# A minibinder against RNA 2',3'-cyclic phosphodiesterase

The binder covered a surface of RNA 2',3'-cyclic phosphodiesterase made of strands and their bordering loops, where arginines and histidines lay among hydroxyl groups and aromatic rings.

Target sequence: MRLFLALTPPLAFRQRLGALADRLQAELGGRRIPDTNLHLTLAFLGEQDSETSERLTAWLHNLEVFPSSLELDHLGQFTRPGIVWIGPQHPPDTLLELRAGLSRTLSSMGIAHQPHRHFMPHISLLRKVHSPVLQATHLPEGGLRWHYDQVHLVQSTLTSTGSHYLCLASSTLSRR

Starting binder, a helical protein of 64 residues: MTKLEELESMSNEEFQAAFIKYMGGLVTDEQLAKVKRALEAGDDDPDDDTIELLDAFYQRYIYS

Modelled complex:
Amino acid sequence: MRLFLALTPPLAFRQRLGALADRLQAELGGRRIPDTNLHLTLAFLGEQDSETSERLTAWLHNLEVFPSSLELDHLGQFTRPGIVWIGPQHPPDTLLELRAGLSRTLSSMGIAHQPHRHFMPHISLLRKVHSPVLQATHLPEGGLRWHYDQVHLVQSTLTSTGSHYLCLASSTLSRR
Amino acid sequence: MTKLEELESMSNEEFQAAFIKYMGGLVTDEQLAKVKRALEAGDDDPDDDTIELLDAFYQRYIYS
Repeated sequence: MRLFLALTPPLAFRQRLGALADRLQAELGGRRIPDTNLHLTLAFLGEQDSETSERLTAWLHNLEVFPSSLELDHLGQFTRPGIVWIGPQHPPDTLLELRAGLSRTLSSMGIAHQPHRHFMPHISLLRKVHSPVLQATHLPEGGLRWHYDQVHLVQSTLTSTGSHYLCLASSTLSRR
Repeated sequence: MTKLEELESMSNEEFQAAFIKYMGGLVTDEQLAKVKRALEAGDDDPDDDTIELLDAFYQRYIYS
């Protein structure tokens, strides 16, 4: 099964991201990422067996994530795969520390992943945008502030209508 | 030349070799074959699975 660890936007923030993605699609074209698929990948794990999924689930149920925030204020593009995304110009230390903690746990489990210092947080908004167009693109002044408090283990499955994401487990909500 | 500029300027053969190097062990043979077919055919409509793998590869290469 294909797995990743992610932050997922709550409904109200997801709607703001969706509105931005709609405006960008009107300007740039491409295929709009569905609201239900908007996420920030913390760690791509690739294909994993059910034993690994169960180990991650058990660990994640005992992980406490303190409420934090992230400002999405920078548009980027990967032109060859046709991806337009939004992310932080300057990733906050709290997010980098969260990713570093996940990296240490994944290493202790023997699970291959990207080193934490090479982490580029982003949310994909559009696909099939192959021209380098972002200089003409508008963000709201000050970007979009995202409040997050859980890490999710997500399974990606390809369906006839595109990728379907299933949340297999979530971290424990903080009592602070 | 930035790592992103390197990816954007590679031949399809060079790109496939880099993809195997950085994504090997994280993908199935079928997934690798899908990426290869998309690159060789000039497929303008790869499936979401293939696009997700390419996104993960870009991150691994740029920040390797």

All structures and changes in binding described here were predicted by computation, and none was measured. In each round a script made replacements in the template, meaning the best design so far. Replaced positions belong to the binder, and their contact partners to the target.

## The fourth helix and its approach

Round 1 changed D to E at position 49 and R to N at position 60, both in the fourth helix. D49 had formed a salt bridge with target R2 and touched L158, while R60 had grazed target H113 and Q114. The result was a large predicted gain, and this variant became the template. E49 kept the salt bridge, and N60 lay against target Q114 and hydrogen-bonded to H116. A compact, neutral amide may suit that loop better than arginine, although neither replacement was tested alone.

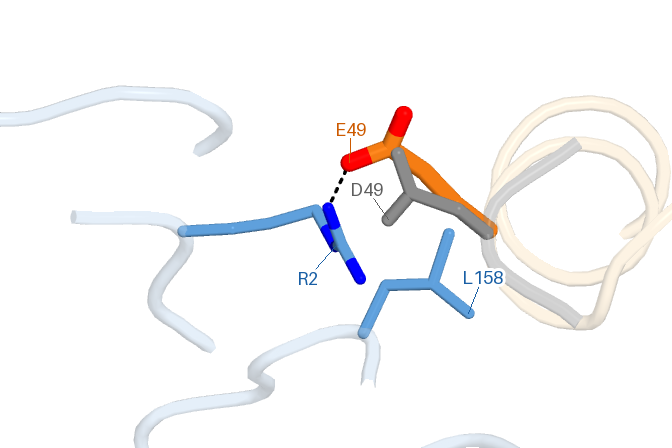
D to E at position 49 beside target R2 and L158, with the old side chain gray, the new one orange and target residues blue. Each close-up shows one of several predicted models, with close polar atoms joined by dashes; the text goes by what most predictions agree on, which may be fewer bonds.

Round 2 paired P to E at position 46, in the preceding loop, with E to Y at position 52. The P46 backbone had hydrogen-bonded to target R127. E52 had made a salt bridge with target R2 and hydrogen bonds to S156, S163 and Y165. The variant ranked lower. E46 paired with target R31, but Y52 traded its polar network for contact with F4 and F44, probably a poor exchange.

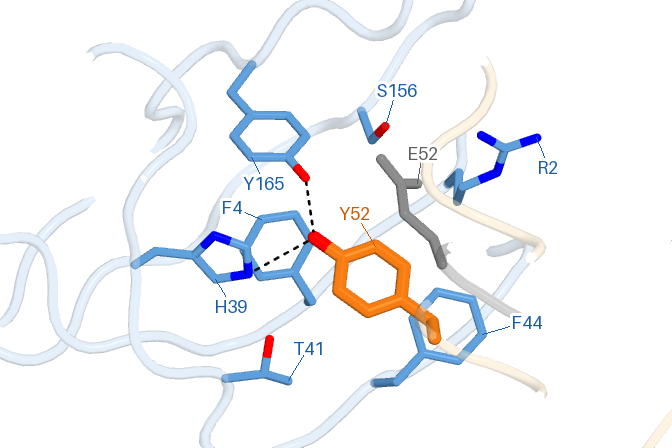
E to Y at position 52, with target R2, F4, F44, S156 and Y165.

Round 3 changed D to L at position 48 and Y to F at position 58. D48 had formed salt bridges with target R31 and R127 and a hydrogen bond to the S163 backbone; Y58 had rested against target F78 and P81. Predicted affinity decreased sharply. F58 kept the same neighbors, whereas L48 touched only target P34, making the lost carboxylate the likelier cause.

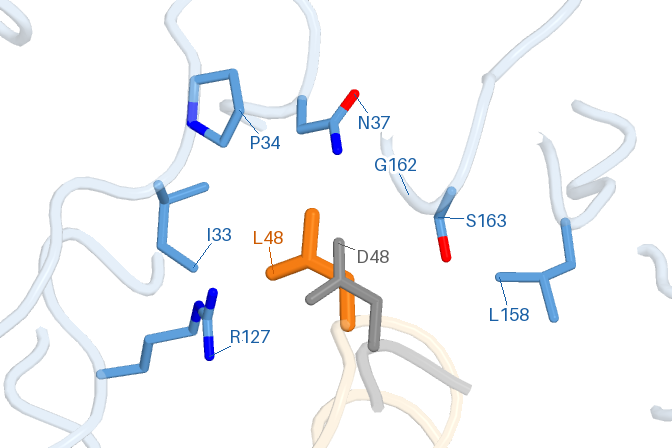
D to L at position 48, with target P34, R127, G162 and S163.

Round 4 changed Q to Y at position 59, where glutamine had touched target F119 and M120 and hydrogen-bonded to the M120 backbone. The modelled interface deteriorated. Tyrosine still met F119 but bonded to the target L42 backbone instead, suggesting that the rigid ring could not preserve the fit against M120.

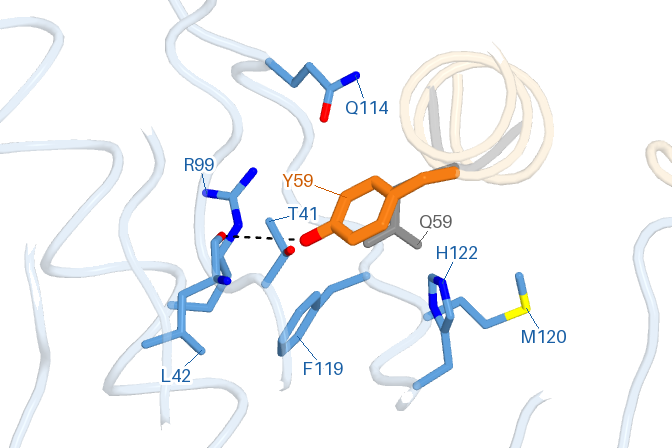
Q to Y at position 59, with target L42, F119 and M120.

## The central strands and flanking loops

Round 5 combined E to K at position 8, in the first helix, with L to A at loop position 26. E8 had hydrogen-bonded to target T79 and R80, and L26 had touched target F44, A112, H113 and Q114. Predicted affinity was about the same, so the template stayed. K8 only brushed its neighbors and A26 retained just F44. The lost contacts may have mattered little, or been offset by new hydrogen bonds from binder Y58 and N60.

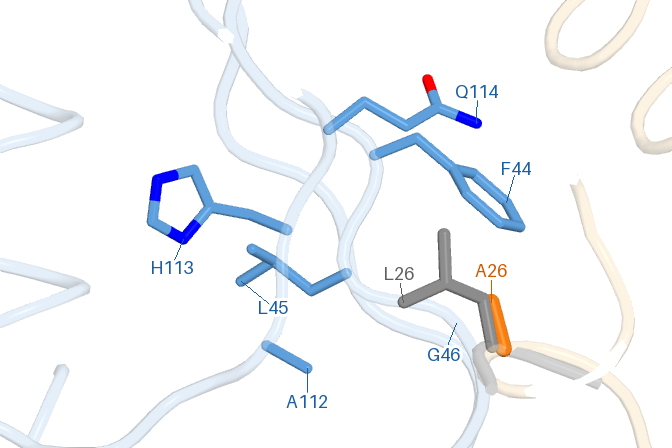
L to A at position 26, with target F44, A112, H113 and Q114.

Round 6 changed A to Q at position 56 and I to Y at position 62, both in the fourth helix. A56 had touched target F44 and made a backbone hydrogen bond to Q114; I62 had touched target M120. The ranking hardly moved, and neither was kept. Q56 hydrogen-bonded to target T41, and Y62 met R117 and H118. Binder Q59 lost its bond to target M120, so gains and losses perhaps cancelled.

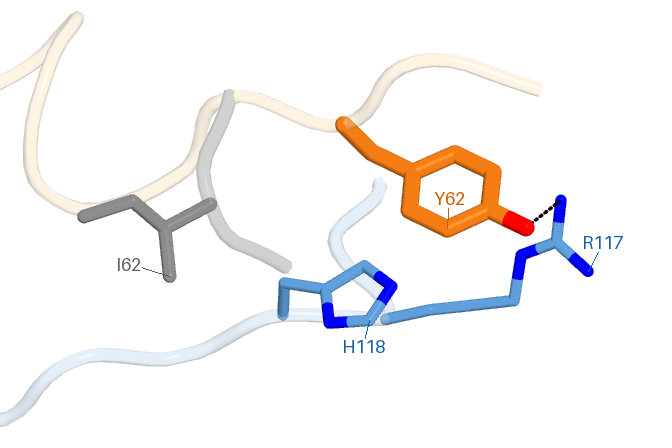
I to Y at position 62 near target R117 and H118, with the old binder superimposed on the new pose.

Round 7 changed E to A at position 52, the partner of target R2, S156, S163 and Y165. A predicted loss followed. Alanine made no lasting contact, and this lone replacement pointed to the value of the glutamate's polar network.

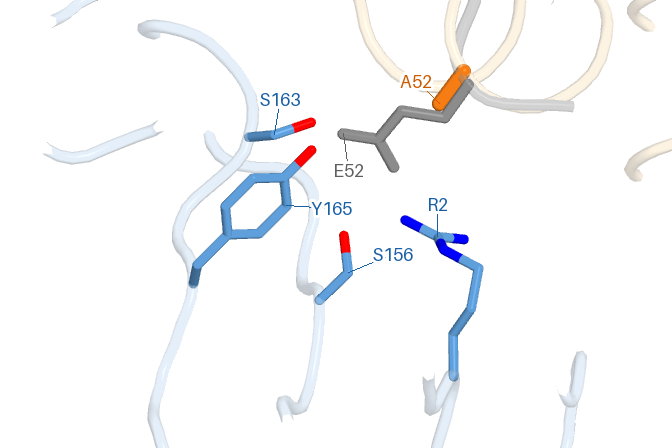
E to A at position 52, with target R2, S156, S163 and Y165.

Round 8 joined E to K at position 8 with Q to M at position 59. The old residues had engaged target T79 and R80, and F119 and M120, respectively. The variant ranked level with the template and was set aside. K8 again made little contact. M59 fitted against target T41, F119 and H122 and bonded to M120 backbone to backbone, so a flexible chain may be easier to accommodate here than tyrosine.

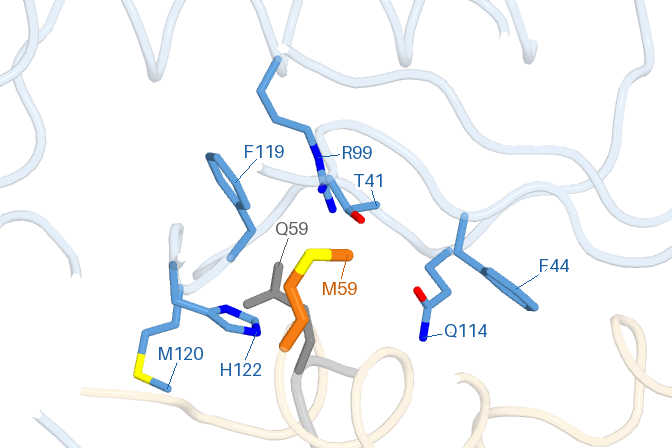
Q to M at position 59, with target T41, F119, M120 and H122.

Round 9 changed Y to N at position 63, at the end of the fourth helix, where tyrosine had leaned on target H118, F119 and M120. Predicted affinity increased, and N63 entered the template. Its backbone hydrogen-bonded to those of target R117 and H118, and its side chain to the M120 backbone. Removing the ring probably let the helix end settle against this loop.

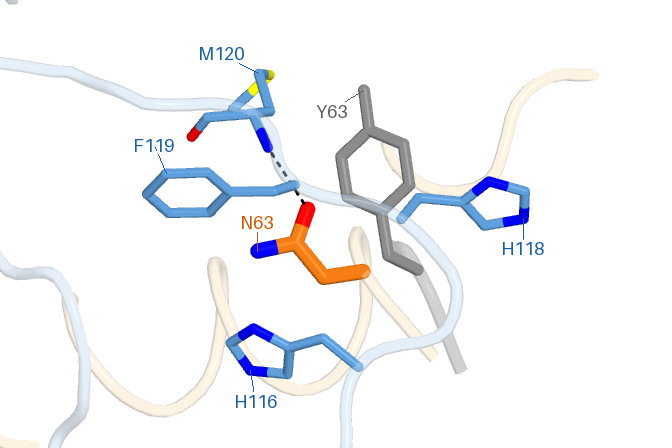
Y to N at position 63, with target H116, H118, F119 and M120.

## The outer contacts and the patch around target R2

Round 10 changed E to D at position 8 and M to K at position 23, in the second helix. E8 had hydrogen-bonded to target T79, and M23 had lain against target F44. This pair ranked lower. D8 kept a bond to T79, while K23 had no stable partner. Since position 8 had tolerated lysine, the lost hydrophobic contact with F44 seemed the likelier cause.

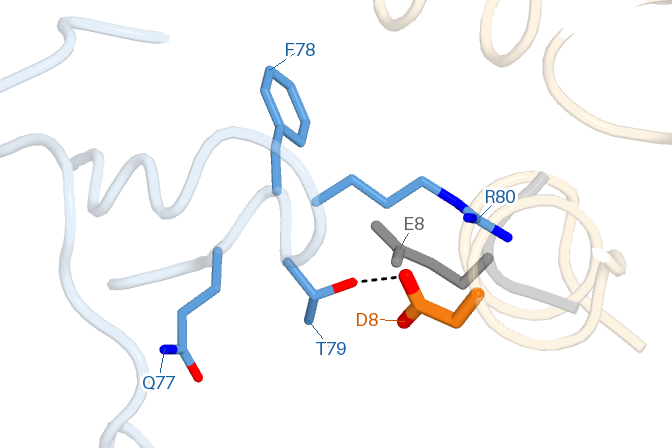
E to D at position 8, with target Q77, F78, T79 and R80.

Round 11 changed S to D at loop position 11 and E to M at position 49. S11 had skimmed target R80; E49 had formed a salt bridge with target R2 and touched L158, close to the like charge of target E47. Predicted affinity held steady, and the template remained. D11 stayed marginal, and M49 touched R2 and L158. Relief from charge repulsion may have balanced the missing salt bridge.

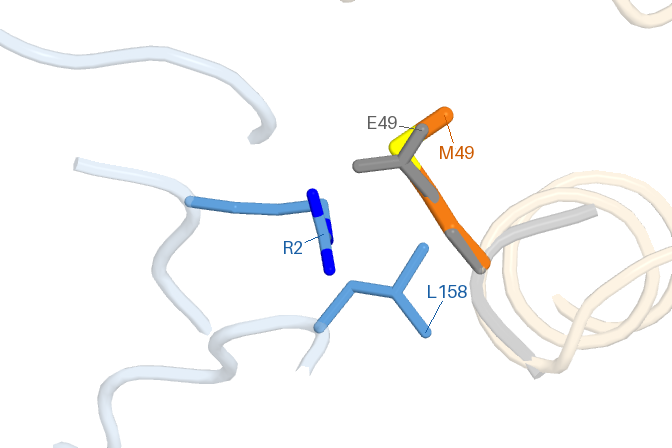
E to M at position 49, with target R2 and L158.

Round 12 changed E to S at position 52, within the network of target R2, S156, S163 and Y165. Predicted affinity decreased. Serine hydrogen-bonded to target R127 instead. Like tyrosine and alanine, it apparently lacked the combination of reach and charge that this site favored.

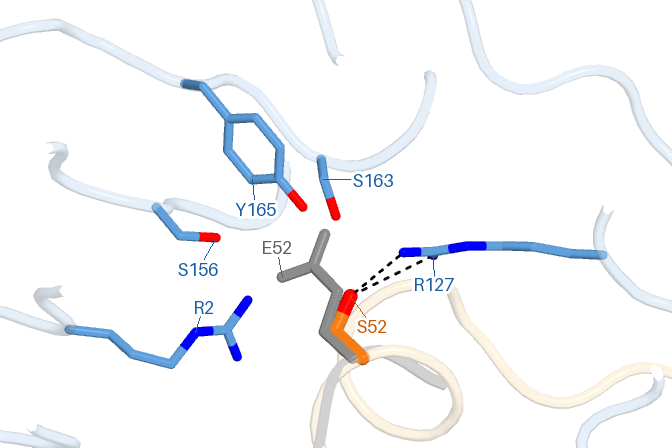
E to S at position 52, with target R2, R127, S156, S163 and Y165.

Round 13 changed L to H at position 7, a first-helix residue in only glancing contact with target R80. The predicted loss was large. Histidine touched R80 just as lightly, so local contacts did not explain it. Binder L26, T28 and Q31 lost contacts with target E47, possibly because the polar ring disturbed the binder's own packing.

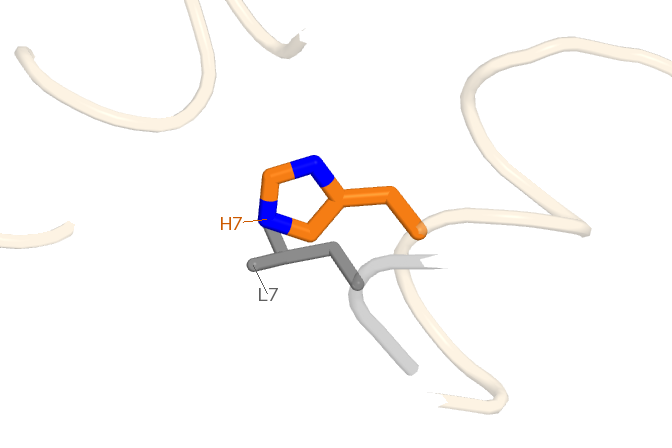
L to H at position 7, with no target residue near enough to draw.

Round 14 changed Q to N at position 31, in the third helix, where glutamine had hydrogen-bonded to target E47. The ranking was essentially unchanged, and Q31 stayed. The shorter amide lost E47 and only grazed target R2, suggesting that this bond was dispensable.

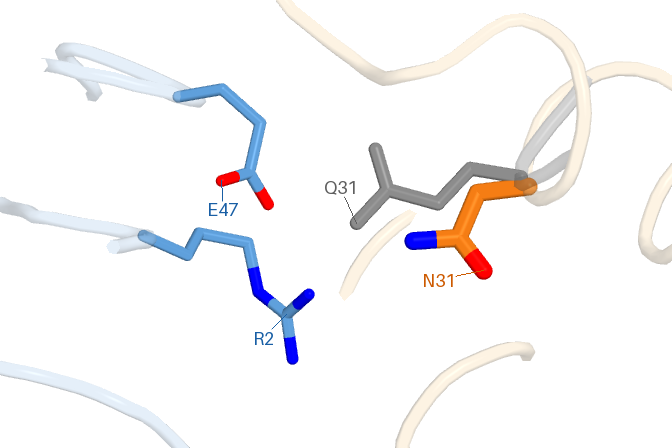
Q to N at position 31, with target R2 and E47.

Round 15 changed L to K at position 26. Leucine had touched target F44 and A112 and shared a backbone hydrogen bond with E47. The modelled interface deteriorated. Lysine kept F44 and the backbone bond and reached target H113, while binder T28 lost contact with target E47. Given the earlier tolerance of alanine, a charge beside the F44 ring was the plausible cost.

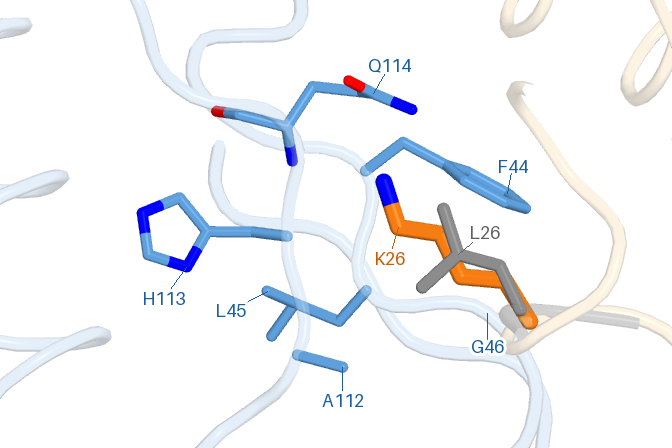
L to K at position 26, with target F44, A112 and H113.

Round 16 changed E to F at position 49, where glutamate had paired with target R2 and touched L158. The variant ranked lower. The ring contacted target R2, S156, T157 and L158 without a salt bridge. Methionine had also lacked that bridge, so bulk or rigidity was the more probable problem.

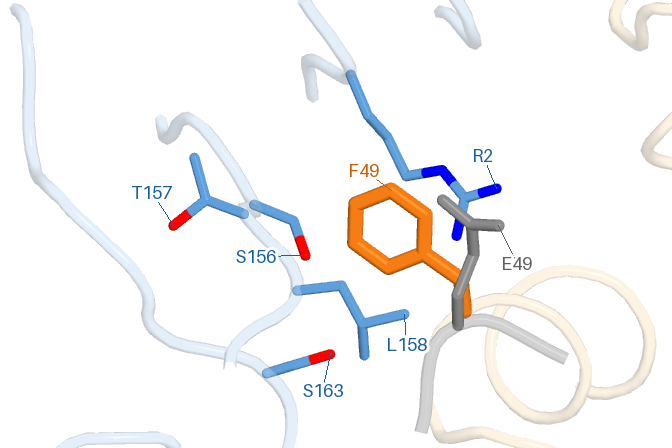
E to F at position 49, with target R2, S156, T157 and L158.

## The third helix and the tip of the fourth

Round 17 changed L to I at position 39 and N to E at position 63. L39 had no persistent target partner, while N63 had lain along the target loop from H116 to M120. The pair brought a predicted gain and was kept. I39 merely brushed target R80. E63 preserved the hydrogen bonds to the loop and added a salt bridge with target R99, a likely contributor, though it was not tested alone.

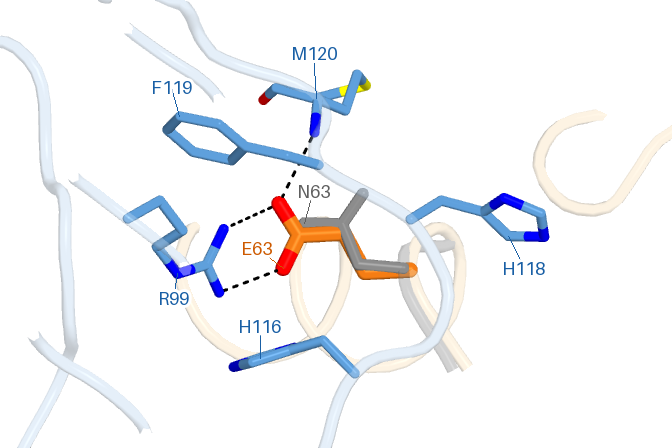
N to E at position 63, with target R99, H116, H118, F119 and M120.

## The interface as a whole

The round 17 design was the best overall, ranking far higher than the start, with a confidently predicted interface. It differed from the start in carrying I39, E49, N60 and E63.

Final sequence: MTKLEELESMSNEEFQAAFIKYMGGLVTDEQLAKVKRAIEAGDDDPDDETIELLDAFYQNYIES

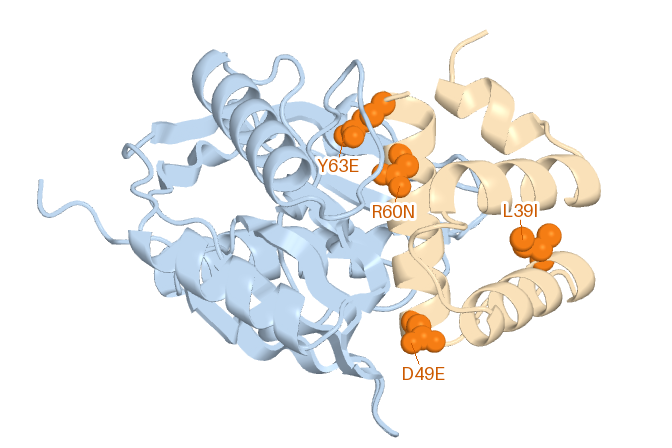
The final complex, with the target pale blue, the binder pale orange and side chains that differ from the start as orange spheres.

The predictions favored an acidic fourth helix facing the target's arginines. Glutamate at binder position 52, reaching target R2 and nearby hydroxyls, had the clearest support. Paired replacements also pointed to aspartate at 48 near target R127, glutamate at 63 near target R99, and glutamate at 49 together with asparagine at 60. Binder positions 49 and 59 accepted flexible methionine, and positions 8 and 31 appeared permissive.

Elsewhere, the predictions favored leucine at binder position 7 and nonpolar side chains at 23 and 26 against target F44. They disfavored lysine beside that ring, histidine at binder position 7, aromatic rings at 49, 52 and 59, and removal of the acid at 52 or, probably, at 48.